A lysine on a helix of the target, an SRPBCC family protein from Skermania, lay where the starting minibinder's first helix, first strand and loops converged. Beside it ran an exposed strand edge and a hydrophobic patch. All structures and outcomes described here are unverified computed predictions, not measurements.

Target: MVEIHVVEVTDAPVEIAFDYVANYENFPKFMYGMSALKPTTPDNTRGLGATFEGGMQLGPVHLKSTVETIEYEENKVLAVDSIKGFDVDMKFKFTPVDEHHAEVDAYVTYRLPGGIAGKALGKTIEPFVKIAVKYSTHELKKQIAEQYEQRKAG

Starting binder: WEERLERFLEAFEEAFREFLRMRKVVDGDTDSRMTVKGEDGETKEYTPSDPDDIRGVKIYLLTTLLREYLQ

Co-folded model of the target and the binder:
């Protein structure tokens, strides 16, 4: 099991940062290699129990998962766990810093299947996953700031 | 044979170019901090310019693409 934790301060209020991450349509905009998420619970795409199918291309490796929102508290926390496919969990925690800034703590945990092939992939994929996560959170900060600027202009 | 080798080289070049693009972006980002708790339970702060990570990405791309090439 590998756990990655990124901390950054976004240039937007907590409600803007949370709203951006809570909208499933925004994930391909910042998550490296991610294809569009497909809701598998179409009547609930935002909140506890909201479930999505998605894919991620990490160089030559394509990973597919179905994830379910297991923790949801407006402006504070959003967490998803995999229920099918690649075993990945993601959690975002939000803390107000001031009127125009919010801290985001992003947690990504993944596990590879046992056996020789799974252990070999796990040993080699980690350096690529690490930079992809760091890059994705850099893009997340950028996208959140852009959304805040757009809302201020409009 | 030659066609499979060409596809391998193109796939490697593309994937490695993407890695370098991401590395350039993250090398300029001093505003975020990332830590990784690996399989051994040891937590380390991430450094994007770490030579061990660059070597690891090359190994990752070579091993995964060679598996696809040999299939």
């Amino acid at each position: 099991m590998v756990e990655i934790h990124v901390v950054e301060v976004t240039d937007a209020p907590v409600e803007i940062a949370f709203d951006y991450v809570a909208n499933y349509e925004n994930f391909p905009k910042f998550m490296y290699g991610m294809s569009a998420l497909k809701p598998t619970t179409p009547d609930n795409t935002r909140g506890l129990g909201a479930t999505f199918e998605g894919g991620m291309q990490l160089g030559p490796v394509h990973l597919k998962s179905t994830v379910e929102t297991i923790e949801y508290e407006e402006n504070k926390v959003l967490a998803v766990d995999s229920i099918k496919g690649f075993d990945v969990d993601m959690k975002f925690k939000f803390t107000p810093v001031d009127e125009h800034h919010a801290e985001v703590d992003a947690y990504v945990t993944y596990r590879l299947p046992g056996g020789i092939a799974g252990k070999a992939l796990g040993k080699t994929i980690e350096p690529f996953v690490k930079i992809a996560v760091k890059y994705s959170t850099h893009e997340l900060k950028k996208q959140i700031a852009e959304q805040y600027e757009q809302r201020k202009a409009g | 044979w030659e066609e499979r080798l060409e596809r391998f080289l193109e796939a490697f070049e593309e994937a490695f170019r993407e890695f370098l693009r991401m590395r350039k972006v993250v090398d300029g980002d001093t505003d975020s901090r990332m830590t990784v708790k690996g399989e051994d339970g040891e937590t380390k702060e991430y450094t994007p310019s770490d030579p061990d990570d660059i070597r690891g990405v090359k190994i990752y791309l070579l091993t995964t693409l060679l598996r696809e090439y040999l299939q």

The binder's first strand paired with target E3, H5 and V7, while its helices covered the patch around target F128, I131 and Y135. That central lysine was target K134. Substitutions always refer to the binder, and the starting design was the initial running best.

## Trial 1

D31Q/E39F/E68K was predicted to bind far less tightly than the running best. Binder D31 had formed a salt bridge with target K141, and binder E39 a hydrogen bond to the backbone of target M1. Losing these may have mattered, but no reliable pose emerged to show it.

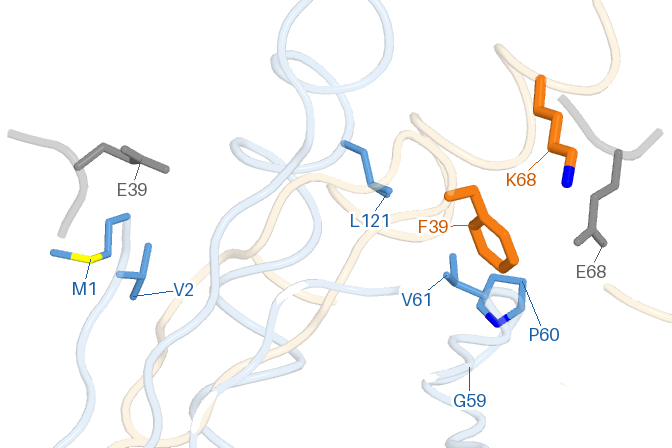
E39F and E68K, overlaid on the earlier pose near target M1, V2 and P60, with old side chains gray, new ones orange and target residues blue. Throughout, dashed lines are the polar contacts of just the one model drawn; the text goes by what most predictions agree on, which may be fewer bonds.

## Trial 2

In a word, the prediction for V26A/Y46E/Y60H was worse, and by a wide margin. The model could not place the binder confidently. Binder Y46 had rested against target K130, I131 and K134, and binder Y60 against the patch around target F128, so more polar replacements plausibly suited these surfaces poorly.

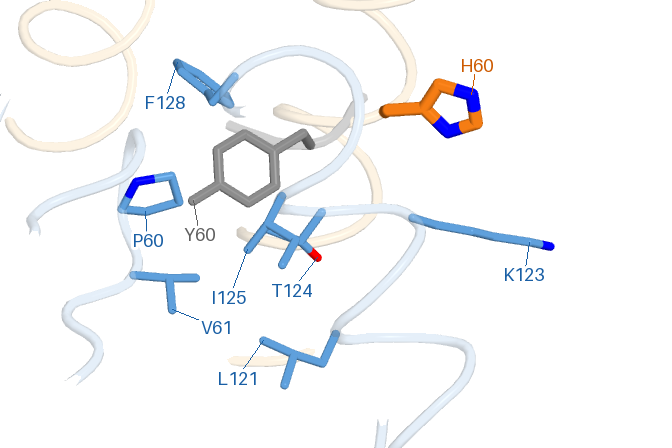
Y60H near target P60, V61, I125 and F128.

## Trial 3

With E18D/V26A, the binder was expected to grip about as tightly as the running best. The aspartate gained a hydrogen bond to target Y32, while the alanine lost target I131 and Y135. V26A thus seemed unlikely to explain trial 2 alone.

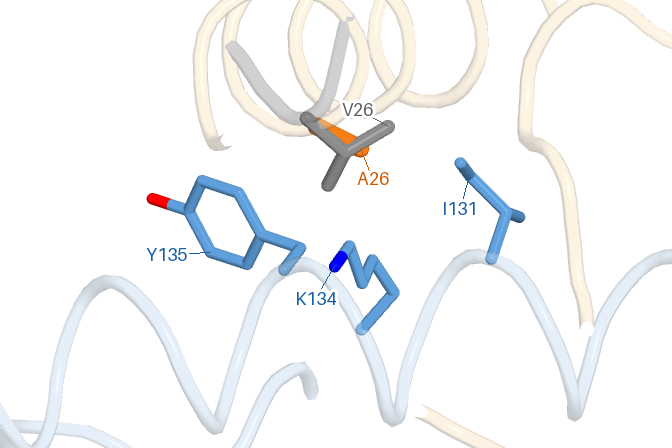
V26A beside target I131, K134 and Y135.

## Trial 4

E39M/V57F was modelled as affinity-reducing. Methionine could not keep the glutamate's hydrogen bond to target M1 and reached toward target K119 and G122. In the second helix, phenylalanine kept target F128 but lost P127, despite being larger than valine.

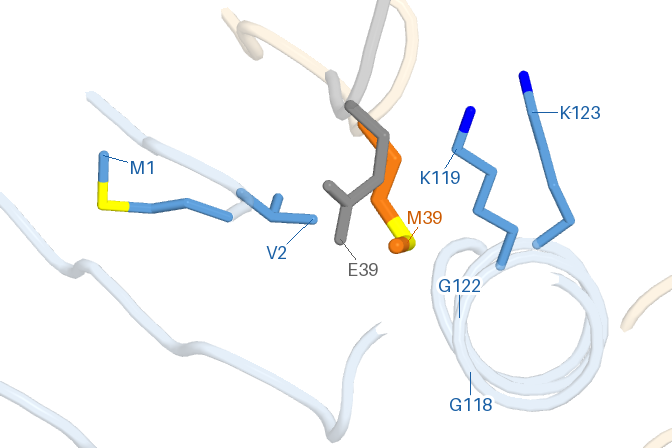
E39M among target M1, V2, K119 and G122.

## Trial 5

Following M34E/Y60F, predicted binding fell sharply, and no dependable pose was found. Binder M34 had lain between target I4, V6 and the helix bearing V133. Burying a carboxylate there was probably costly, although the tyrosine's hydroxyl had also gone.

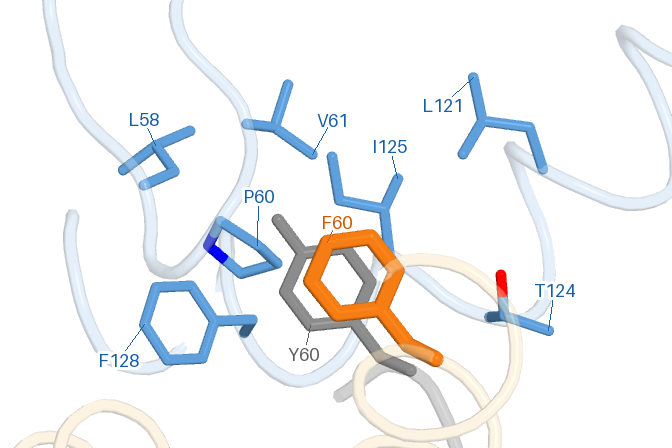
Y60F near target L58, P60 and F128.

## Trial 6

As a set, R21Q/V26I/M34L was predicted to bind much less tightly. Glutamine gave up the arginine's hydrogen bond and packing with target Y135, and leucine lost target K130 and V133. Isoleucine kept the valine's partners, making it the least obvious suspect.

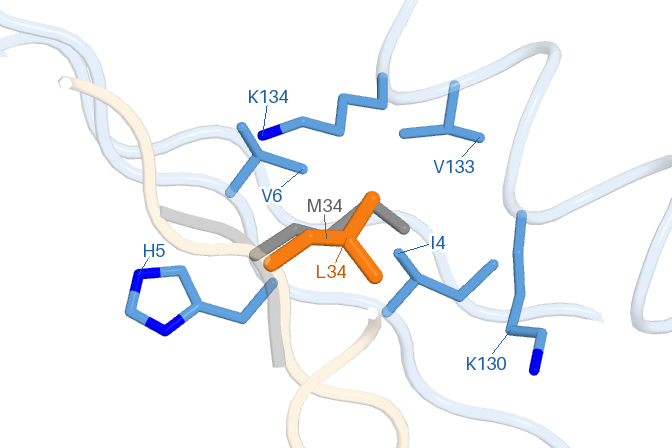
M34L between target I4, V6 and K134.

## Trial 7

The computed verdict on D29N/K37R was neutral. Asparagine kept the loop's hydrogen bond to target H138 and added one to target E8, while binder D31 lost its salt bridge. Arginine preserved the pairing with target E3, which ran through the backbone.

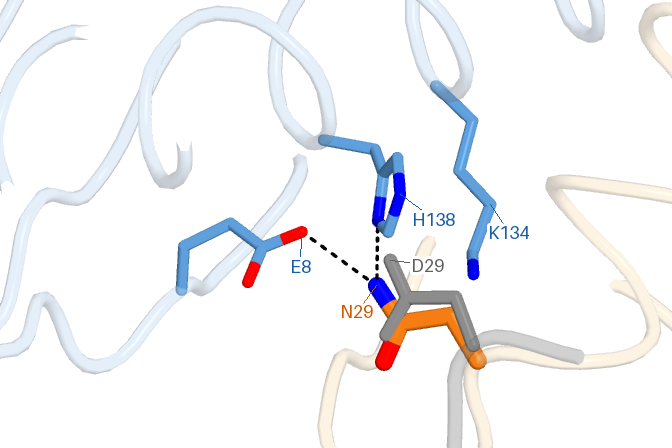
D29N with target E8, K134 and H138.

## Trial 8

Once M34I/G38K/E68V was made, the modelled grip was far looser. Lysine formed a salt bridge with target E126, but isoleucine missed target V133 and binder V36 left target I4. A long side chain at position 38 may have disturbed the strand's seating.

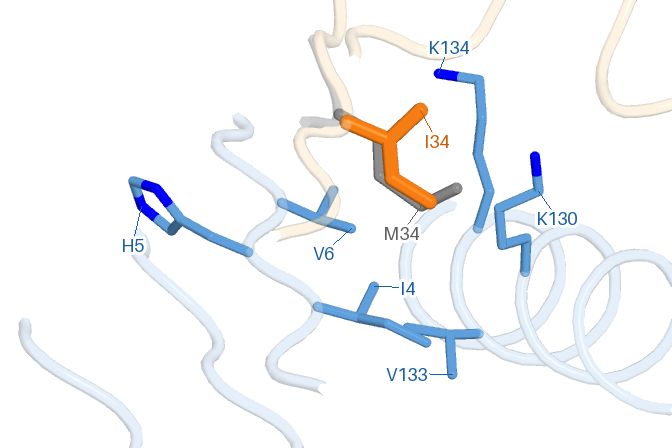
M34I near target I4, V6, K130 and K134.

## Trial 9

T43E/I59L/Y60F was an affinity-neutral change in the model. Position 43 stayed off the target, and leucine settled against target T124. Phenylalanine lost the hydrogen bond to the backbone of target L58 but kept the ring's packing. The hydroxyl looked dispensable, pointing to M34E in trial 5.

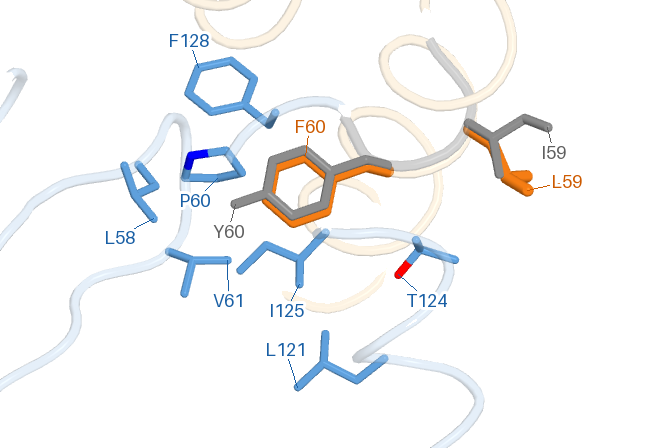
Y60F and I59L beside target P60, T124 and F128.

## Trial 10

After D29Q/L65E, predicted binding was reduced. Glutamine still bonded to target H138, but glutamate abandoned target P60, and binder Y60 lost both P60 and F128 of the target. A charge probably suited that nonpolar loop less than leucine had.

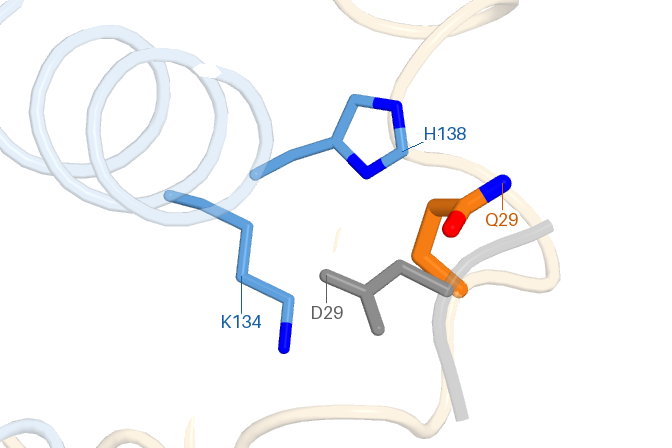
D29Q near target K134 and H138.

## Trial 11

The T35K/Y46L variant was expected to bind far less tightly. Lysine maintained backbone pairing with target H5, whereas leucine retained only K130 of the tyrosine's target partners. The broad ring may have been needed to reach target I131 and K134.

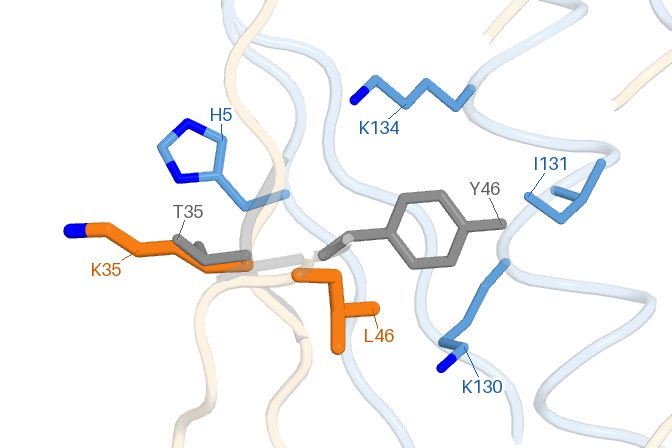
T35K and Y46L with target H5, K130, I131 and K134.

## Trial 12

The prediction for E18D/V36E/E39D came down to one word, worse. Both aspartates made hydrogen bonds, to target Y32 and M1 respectively. The glutamate lost the valine's packing on target I4 and K130 and approached target E126, where like charges probably repelled.

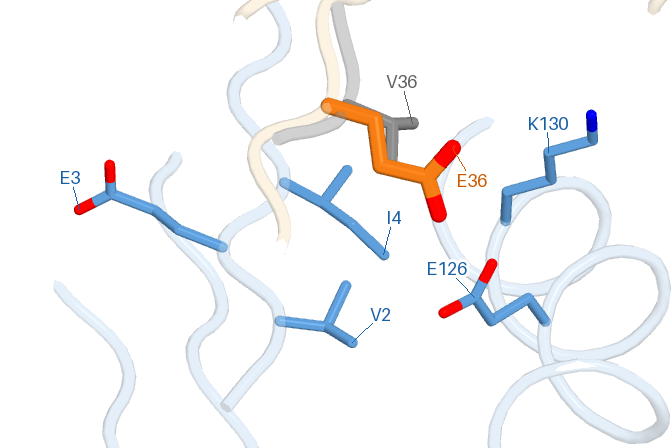
V36E near target V2, I4, E126 and K130.

## Trial 13

With A15Q/G38S/D53E in place, the binder was predicted to grip more tightly. Glutamine reached target G59 from the first helix, and serine hydrogen-bonded to target E126 from the strand's end. Glutamate traded the salt bridge with target K130 for packing on K130 and I131. No single substitution could be credited, and all were carried forward in the new running best.

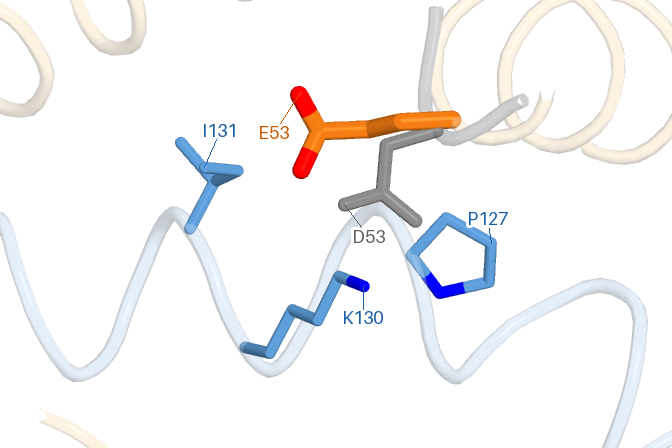
D53E beside target P127, K130 and I131.

## Trial 14

R33M/S38R was modelled as strongly affinity-reducing. Methionine kept the backbone pairing with target V7, and arginine formed a salt bridge with target E126. As in trial 8, binder V36 lost target I4, again suggesting too little room for a long residue at position 38.

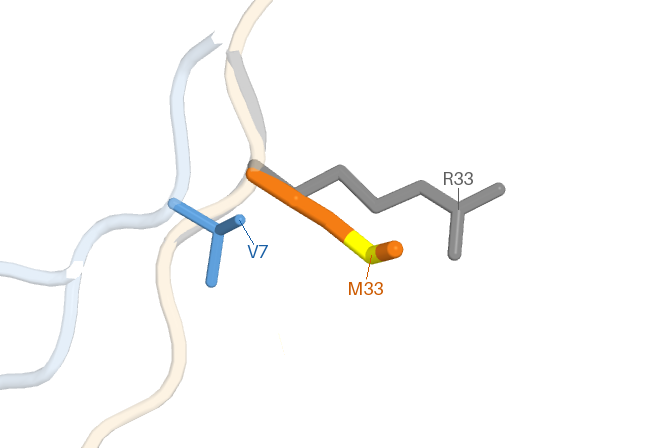
R33M opposite target V7.

## Trial 15

Following Y60K/L65V, computed binding dropped steeply. Lysine surrendered the tyrosine's whole hydrophobic footprint and only grazed target K123, while the shorter valine scarcely reached target P60. The second helix had apparently lost its main anchor.

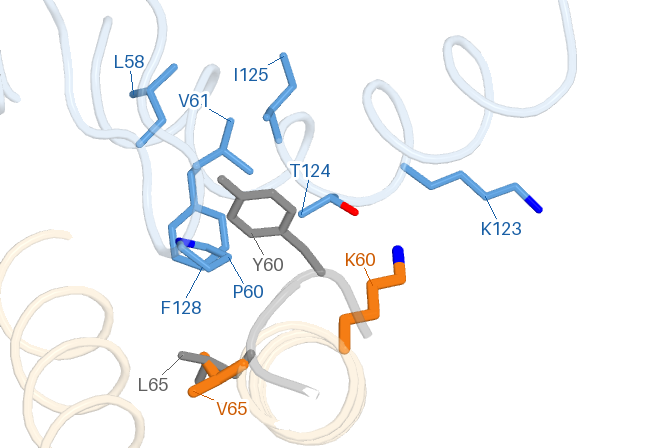
Y60K and L65V near target P60, K123 and F128.

## Trial 16

Taken together, M34V/Y60F was predicted to bind more tightly, and became the running best. Phenylalanine preserved the ring's packing, while valine kept only target K134. Nearby, binder M22 regained target I131 and binder V26 shifted from I131 to target H138. A smaller residue at position 34 may have let the binder reseat, but the contacts did not clearly explain the gain.

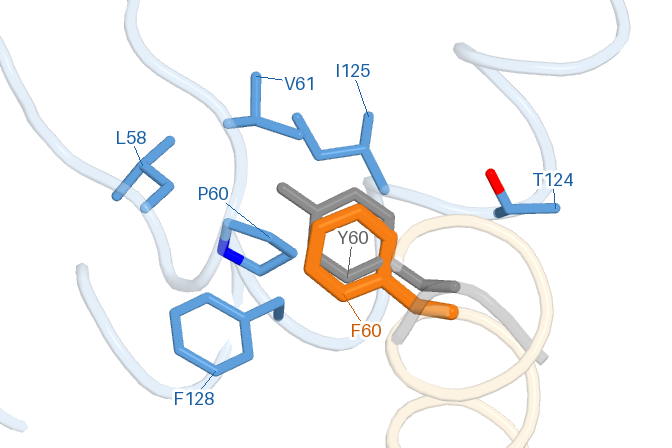
Y60F among target P60, V61, T124, I125 and F128.

## Trial 17

For K37R/G56A/L61I, the forecast was much worse. Arginine kept its backbone pairing with target E3 but lost the packing. In the second helix, alanine only brushed target T124 and P127, and isoleucine nearly left target P60. Since K37R had been tolerated in trial 7, the helix substitutions seemed likelier causes.

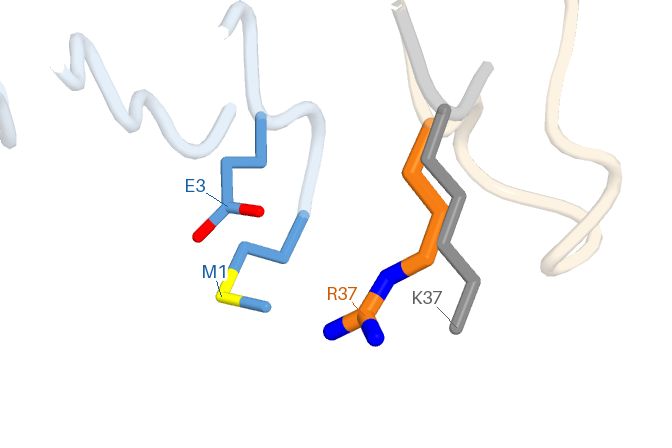
K37R near target M1 and E3.

## Trial 18

Once E18D/K37I/T47A was made, the expected grip was far looser. Aspartate and isoleucine kept their predecessors' contacts with target Y32 and E3, and position 47 remained off the target. Binder D29 slipped from target K134, but the contacts left so large a loss unexplained.

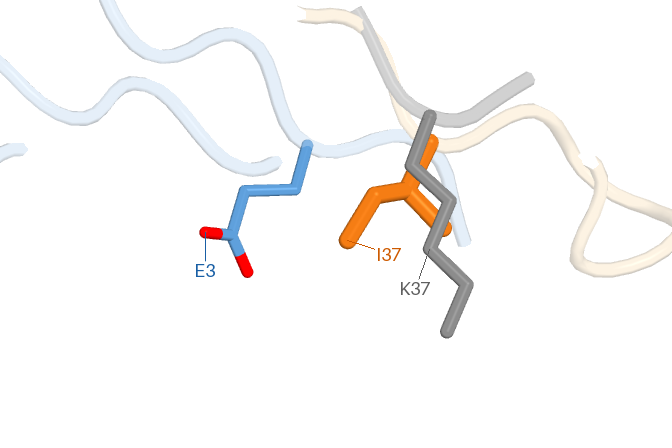
K37I beside target E3.

## What the predictions favor

The overall best came from trial 16. It carried A15Q/M34V/G38S/D53E/Y60F, had a confidently modelled interface, and was predicted to bind far better than the start.

Final binder: WEERLERFLEAFEEQFREFLRMRKVVDGDTDSRVTVKSEDGETKEYTPSDPDEIRGVKIFLLTTLLREYLQ

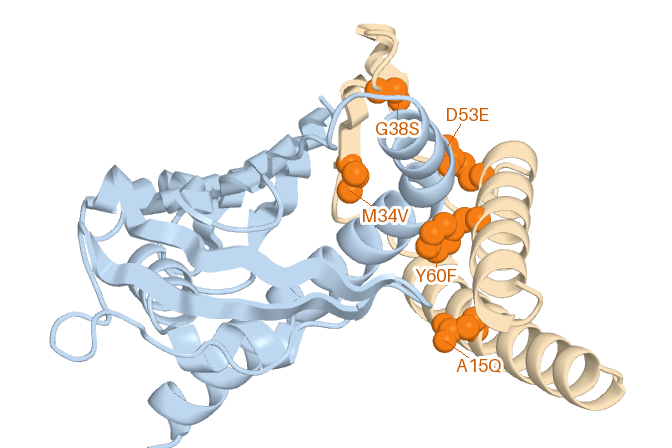
The final complex, target pale blue and binder pale orange, with side chains that differ from the start as orange spheres.

The predictions favored a binder that paired through the backbone of positions 33, 35 and 37 with the target's strand edge. Between these, they favored valine at 34 and 36, followed by a small polar serine at 38 facing target E126. They also favored aromatic rings at binder position 46, over the target helix, and at 60, in the patch around target F128, with leucines at 61 and 65 against target P60.

The best design kept binder F19, M22, V25 and V26 along the target helix. Around its rim, binder E18, R21, D29 and E39 hydrogen-bonded to target Y32, Y135, H138 and M1, and binder E53 formed a salt bridge with target K130 in the final model.

Because substitutions came in groups, the warnings remained inferences. The predictions disfavored acids at binder positions 34, 36, 46 and 65, long basic residues at 38, bulky hydrophobic ones at 39, and histidine or lysine at 60.